# Designing a minibinder against acylphosphatase

The target is an acylphosphatase from unclassified Candidatus Micrarchaeota. Its sequence, which may be a single domain, is: MPADKRVECVARGSVQGVFYRALVKQKASMLGVKGYARNEADGSVRIAAEGSETALRDFLRLIKVDDGRRRVEGLEVKWLDAKNEFDSFSIG

The site is an exposed β-strand and the surface around it. The starting binder has 67 residues: DLVERFREEGFEIRLFRDSRGRSYLITLRFRDRRGEEHTIFLFPSSAREIRRALRRIAEILEKYGLA

Modelled complex:
Amino acid sequence: MPADKRVECVARGSVQGVFYRALVKQKASMLGVKGYARNEADGSVRIAAEGSETALRDFLRLIKVDDGRRRVEGLEVKWLDAKNEFDSFSIG
Amino acid sequence: DLVERFREEGFEIRLFRDSRGRSYLITLRFRDRRGEEHTIFLFPSSAREIRRALRRIAEILEKYGLA
Repeated sequence: MPADKRVECVARGSVQGVFYRALVKQKASMLGVKGYARNEADGSVRIAAEGSETALRDFLRLIKVDDGRRRVEGLEVKWLDAKNEFDSFSIG
Repeated sequence: DLVERFREEGFEIRLFRDSRGRSYLITLRFRDRRGEEHTIFLFPSSAREIRRALRRIAEILEKYGLA
């Protein structure tokens, strides 16, 4: 069985004040991905997410949105082994 | 659809046309000193956004000692 993976991300663009973190949580819930999404003072959204590599690749694809209101201009991703530190996906 | 590609060791720029017009995908992939893999996706759609994207890439490369 492949070990779970972790991604640590920074999303930039029109991502605060537009319900982007709620969309991220929705996609994580659909895929069984656990973690958090948090607004940062510089206008970015920080995301940490754990799950299978396949679930995380799908998750990353689904959170790169451009729907008129929300627009991800950039997504910076670091891949790590899972730390198994999350019980759910939360918004902060 | 893909119109043009430039690719050089971990760095890729794609130009494509889709239902929303012309756009760019800039991808930078590298491994840091701890062996952790990074992938940066940038989606500029104007000259100003392209310049901003390139500045961000330069900042990232400098941060990780790759510039």

Binder strand 4 pairs with this strand, with backbone hydrogen bonds from positions 37, 39 and 41 to target W79, V77 and L75. The binder loop that follows extends the pairing to target E73 and lies near target K64, D66 and R71. Binder helix 1 adds salt bridges to target R71, E73 and E76.

All structures and binding effects here come from computation, not experiment. Each variant is built on the best design so far and compared with it. Residues belong to the binder unless labelled as the target's.

## 1. I40K and E49Q

The effect of I40K and E49Q is a large drop in predicted target engagement. I40, on strand 4, rests against target E76, and E49, on helix 1, forms a salt bridge with target R71. The variant cannot be placed reliably on the target, so its contacts are unknown and neither mutation can be singled out. The starting design stays.

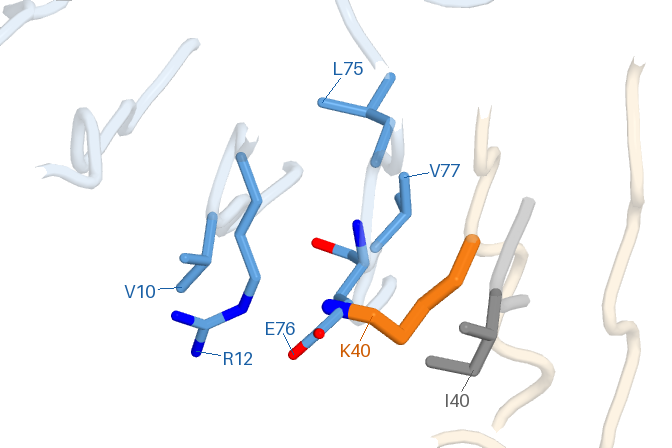
I40K laid onto the earlier design's pose, with the old side chain in gray, the new one in orange and target residues, including R12 and E76, in blue. Throughout, dashed lines are the polar contacts of just the one model drawn; some don't hold up in repeat predictions, and the text doesn't count them.

## 2. E37Y

The E37Y substitution enhances predicted affinity and is carried forward. On strand 4, glutamate meets target W79 only through a backbone hydrogen bond. Tyrosine keeps that bond and also packs against the tryptophan, so the gain probably comes from covering aromatic surface.

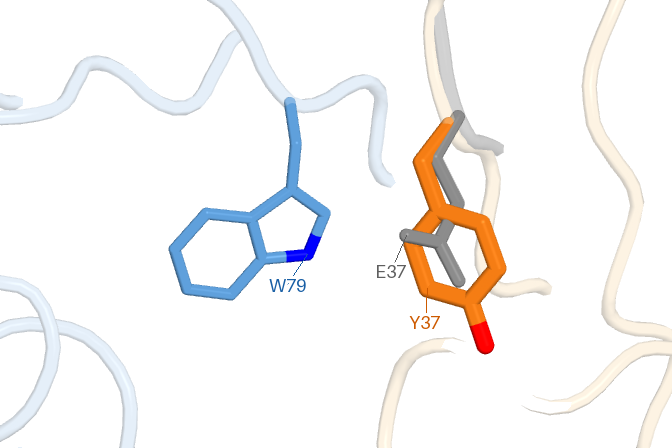
E37Y beside target W79.

## 3. T39V and S45R

Predicted affinity improves after T39V and S45R, and both are kept. V39 preserves the backbone bond from strand 4 to target V77. In the loop, R45 trades serine's hydrogen bond to target R71 for packing against it, despite their like charges, and adds a salt bridge to target D66. That bridge may help, but the two mutations are not tested separately.

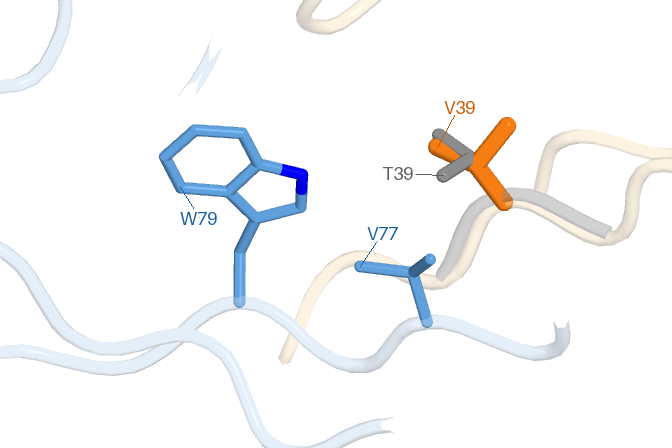
T39V with target V77 and W79.

## 4. I40V and F41Y

Together, I40V and F41Y improve modelled engagement, giving a new best design so far. On strand 4, the smaller V40 still touches target E76, while Y41 adds target L75 to its packing partners, target K64 and V77. I60 gains contact with target E76, and F43 stops packing against target E73. A better fit along the strand is plausible, though either mutation could be responsible.

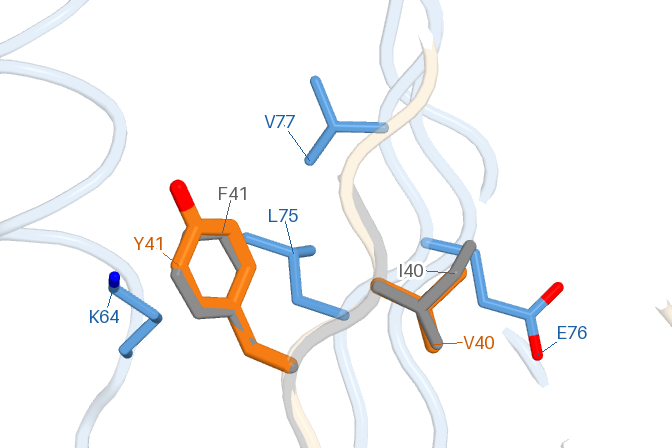
F41Y and I40V with target K64, L75, E76 and V77.

## 5. F43I and R45H

The F43I and R45H substitutions reduce predicted affinity and are dropped. Both lie in the loop after strand 4. I43 keeps the backbone bonds to target R71 and E73 but loses the ring's contact with target K64. H45 still leans on target R71 but lacks the salt bridge to target D66, which R20 now makes. This pair alone cannot show which change matters.

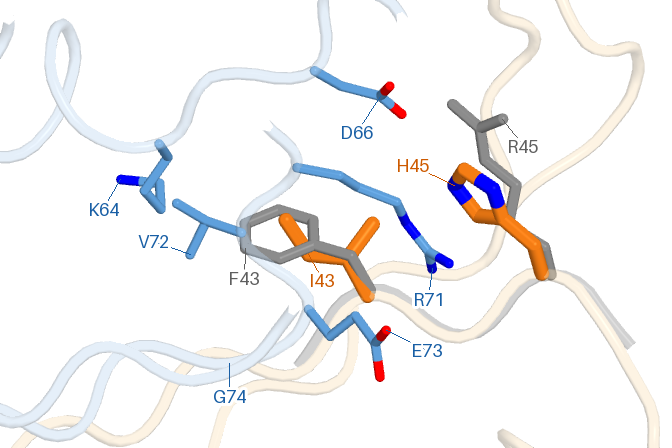
F43I and R45H near target K64, D66, R71 and E73.

## 6. V40M and R52F

Computed affinity falls sharply after V40M and R52F, so neither is kept. M40 still touches target E76, but I60 no longer does. On helix 1, F52 gives up arginine's salt bridge to target E73 and finds no lasting partner. The lost charge pair, crowding by the longer methionine, or both could be the cause.

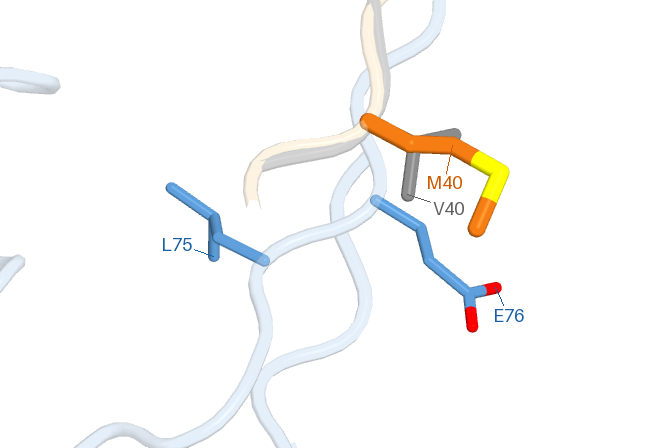
V40M beside target L75 and E76.

## 7. F43N and A67L

With F43N and A67L, predicted engagement is comparable to the best design so far, which stays. N43 loses contact with target K64 but retains both backbone bonds, and E49 now packs against target E73. The C-terminal residue 67 makes no stable target contact in either form. An aromatic ring at 43 therefore seems dispensable.

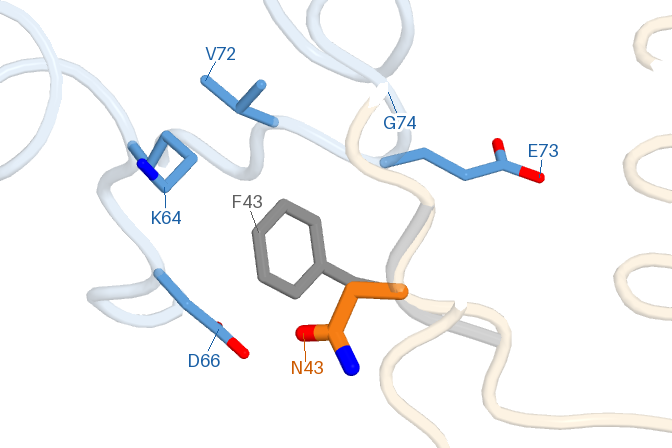
F43N near target K64, D66 and E73.

## 8. H38I

The H38I substitution lowers predicted affinity and is discarded. Both side chains pack against target K78 from strand 4. I60 loses target E76, while R20 and D32 gain salt bridges to target D66 and K78. These mixed changes do not explain the result, although polar histidine may be a better neighbour for lysine.

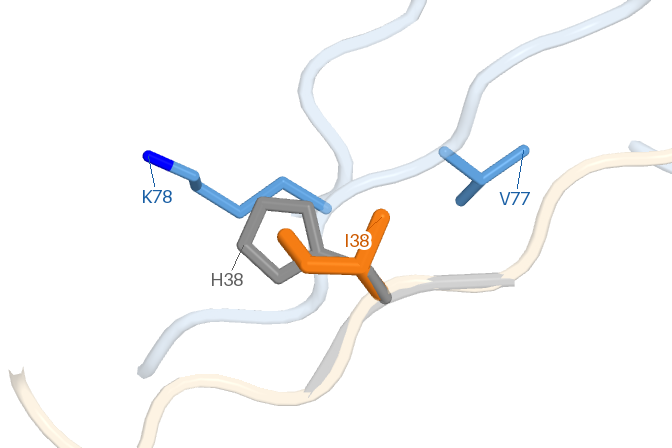
H38I with target V77 and K78.

## 9. V40H

Modelled affinity is reduced after V40H, so valine stays. Histidine still contacts target E76, but I60 loses that contact, as it does in the methionine variant. New contacts between R20 and target D66 do not make up the difference. Position 40 may have little room for a larger side chain.

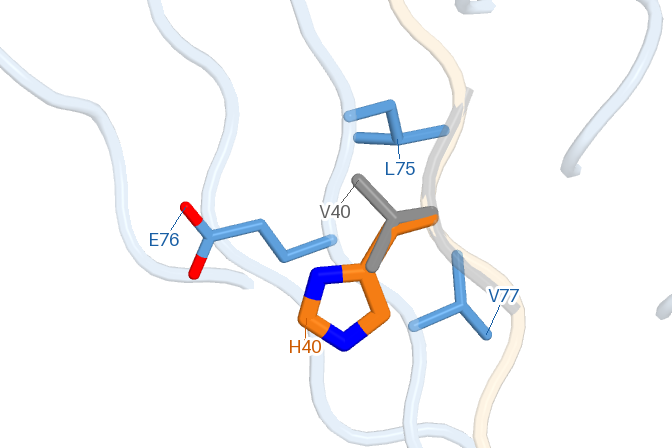
V40H with target L75, E76 and V77.

## 10. S23V and R34E

The combined effect of S23V and R34E is improved predicted engagement, and both are carried forward. Neither loop position has a stable target contact beforehand, and V23 gains none. E34 only grazes target K78, while E36 loses its salt bridge to that lysine and its packing against target L80. Replacing a positive charge near a lysine could help, but the contacts offer no clear explanation.

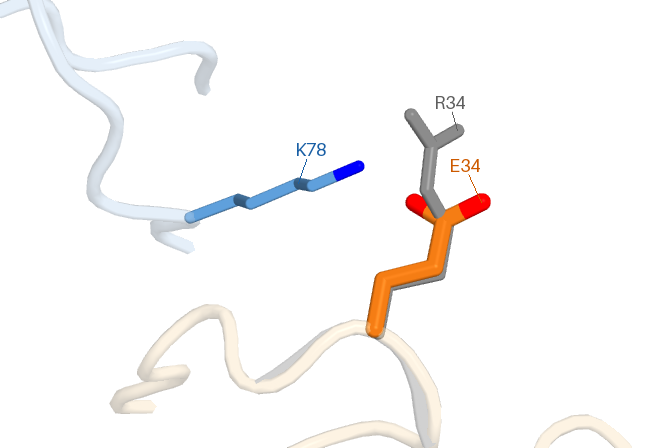
R34E near target K78.

## 11. A47R

The A47R substitution is essentially neutral for predicted affinity and is not adopted. Neither side chain at this helix 1 position makes lasting contact with the target, which probably explains the tolerance.

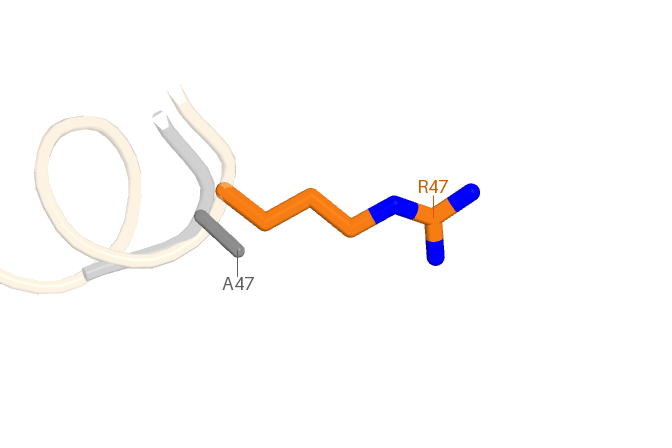
A47R, with no target residue close enough to be drawn.

## 12. E34V

Predicted affinity is far lower after E34V, and glutamate stays. The loop residue exchanges its light touch on target K78 for packing against target L80, and the binder shifts. E36 now makes the backbone bond to target W79, H38 bonds to target V77, and Y37 leaves the tryptophan for target K78. The new hydrophobic contact may draw the strand into a less favorable register.

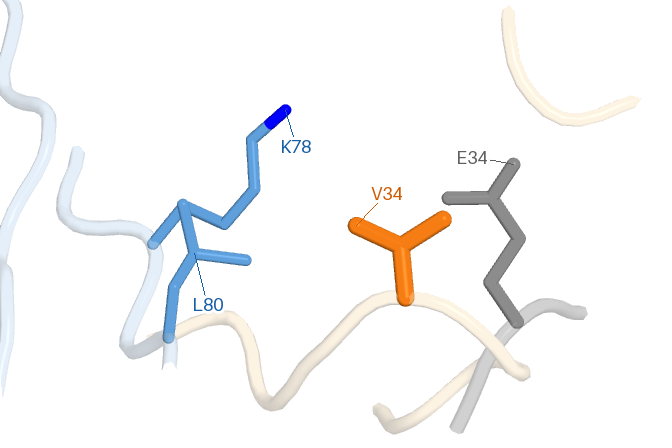
E34V with target K78 and L80.

## 13. R56I

R56I has little effect on computed engagement and is not kept. On helix 1, R56 forms a salt bridge with target E76 but also sits near the positive target R12. Isoleucine contacts neither, so lost attraction and relieved repulsion may cancel. The bridge from R52 to target E73 and the contact from I60 to target E76 also disappear, without an evident net cost.

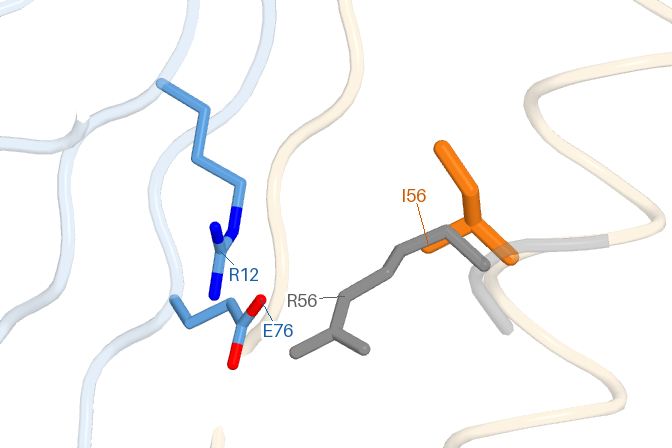
R56I near target R12 and E76.

## 14. I60K

The I60K substitution leaves predicted affinity about the same, so isoleucine stays. Lysine replaces this helix residue's packing against target E76 with a salt bridge, while R56 loses its own bridge to that glutamate. One charge pair appears simply to replace another.

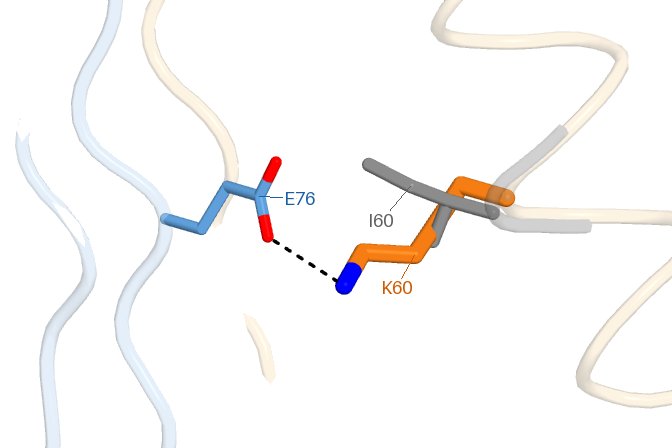
I60K beside target E76.

## 15. Y37R and R56A

Modelled affinity is about unchanged after Y37R and R56A, and neither is adopted. R37 keeps both the backbone bond and the packing with target W79, as arginine's long, flat-ended side chain allows, though it approaches the positive target R57. A56 has no stable target contact, again suggesting that the bridge from 56 to target E76 is expendable.

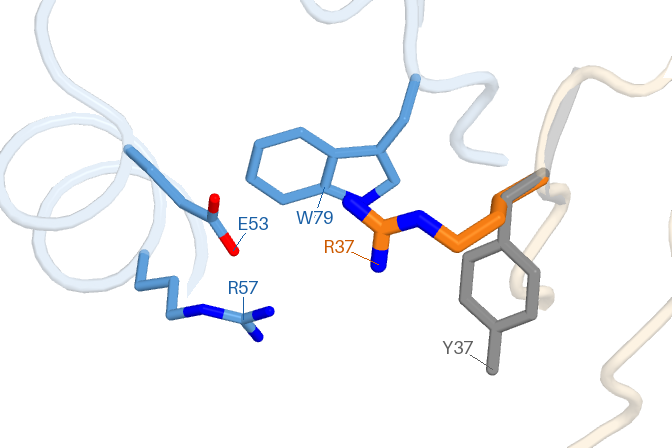
Y37R with target E53, R57 and W79.

## 16. Y37R and R45K

Y37R and R45K give predicted engagement similar to the best design so far, which is retained. Here R37 keeps its backbone bond to target W79 but not the packing. K45 reproduces arginine's contacts with target D66 and R71, as suits another long cation. A new salt bridge from D32 to target K78 may offset the lost packing.

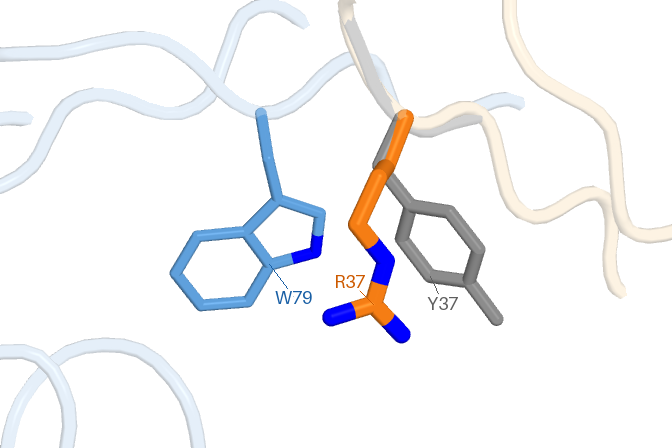
Y37R beside target W79.

## 17. R45H

On its own, the R45H substitution is neutral for predicted affinity and is not kept. Histidine packs against target R71 and replaces the salt bridge to target D66 with a hydrogen bond, which seems sufficient. The loss in variant 5 therefore probably reflects F43I or the combination.

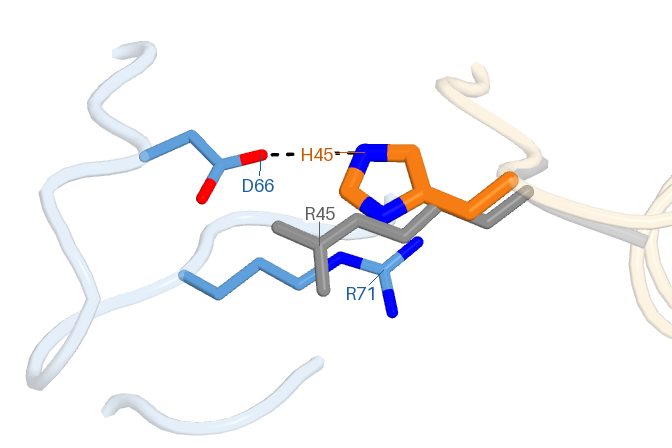
R45H with target D66 and R71.

## The final design

Variant 10 is the best overall, carrying S23V, R34E, E37Y, T39V, I40V, F41Y and S45R. It is predicted to bind far better than the start, with a confidently modelled interface.

Final sequence: DLVERFREEGFEIRLFRDSRGRVYLITLRFRDREGEYHVVYLFPRSAREIRRALRRIAEILEKYGLA

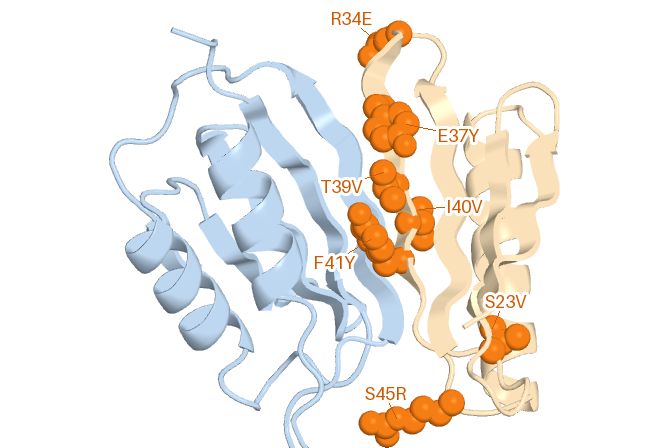
The final complex, with the target in pale blue, the binder in pale orange and side chains that differ from the start as orange spheres.

## What this target wants from a binder

The predictions favor a strand held in register, with positions 37, 39, 41 and 43 bonded to the backbones of target W79, V77, L75 and E73. Along it, they favor a side chain at 37 that can cover target W79, such as tyrosine, and histidine over isoleucine at 38. Valines at 39 and 40 and tyrosine at 41 also fit, although each arrives with a second mutation.

Position 45 suits a residue that reaches target D66 while packing against target R71, whether arginine, lysine or histidine. E49 and R52 are prudent to keep opposite target R71 and E73, though neither is tested alone. Positions 47, 56 and 60 tolerate the changes tried.

The predictions argue against larger side chains at 40 and possibly isoleucine at 43, where asparagine is tolerated. They strongly disfavor valine at 34, which gains a hydrophobic contact but shifts the strand pairing.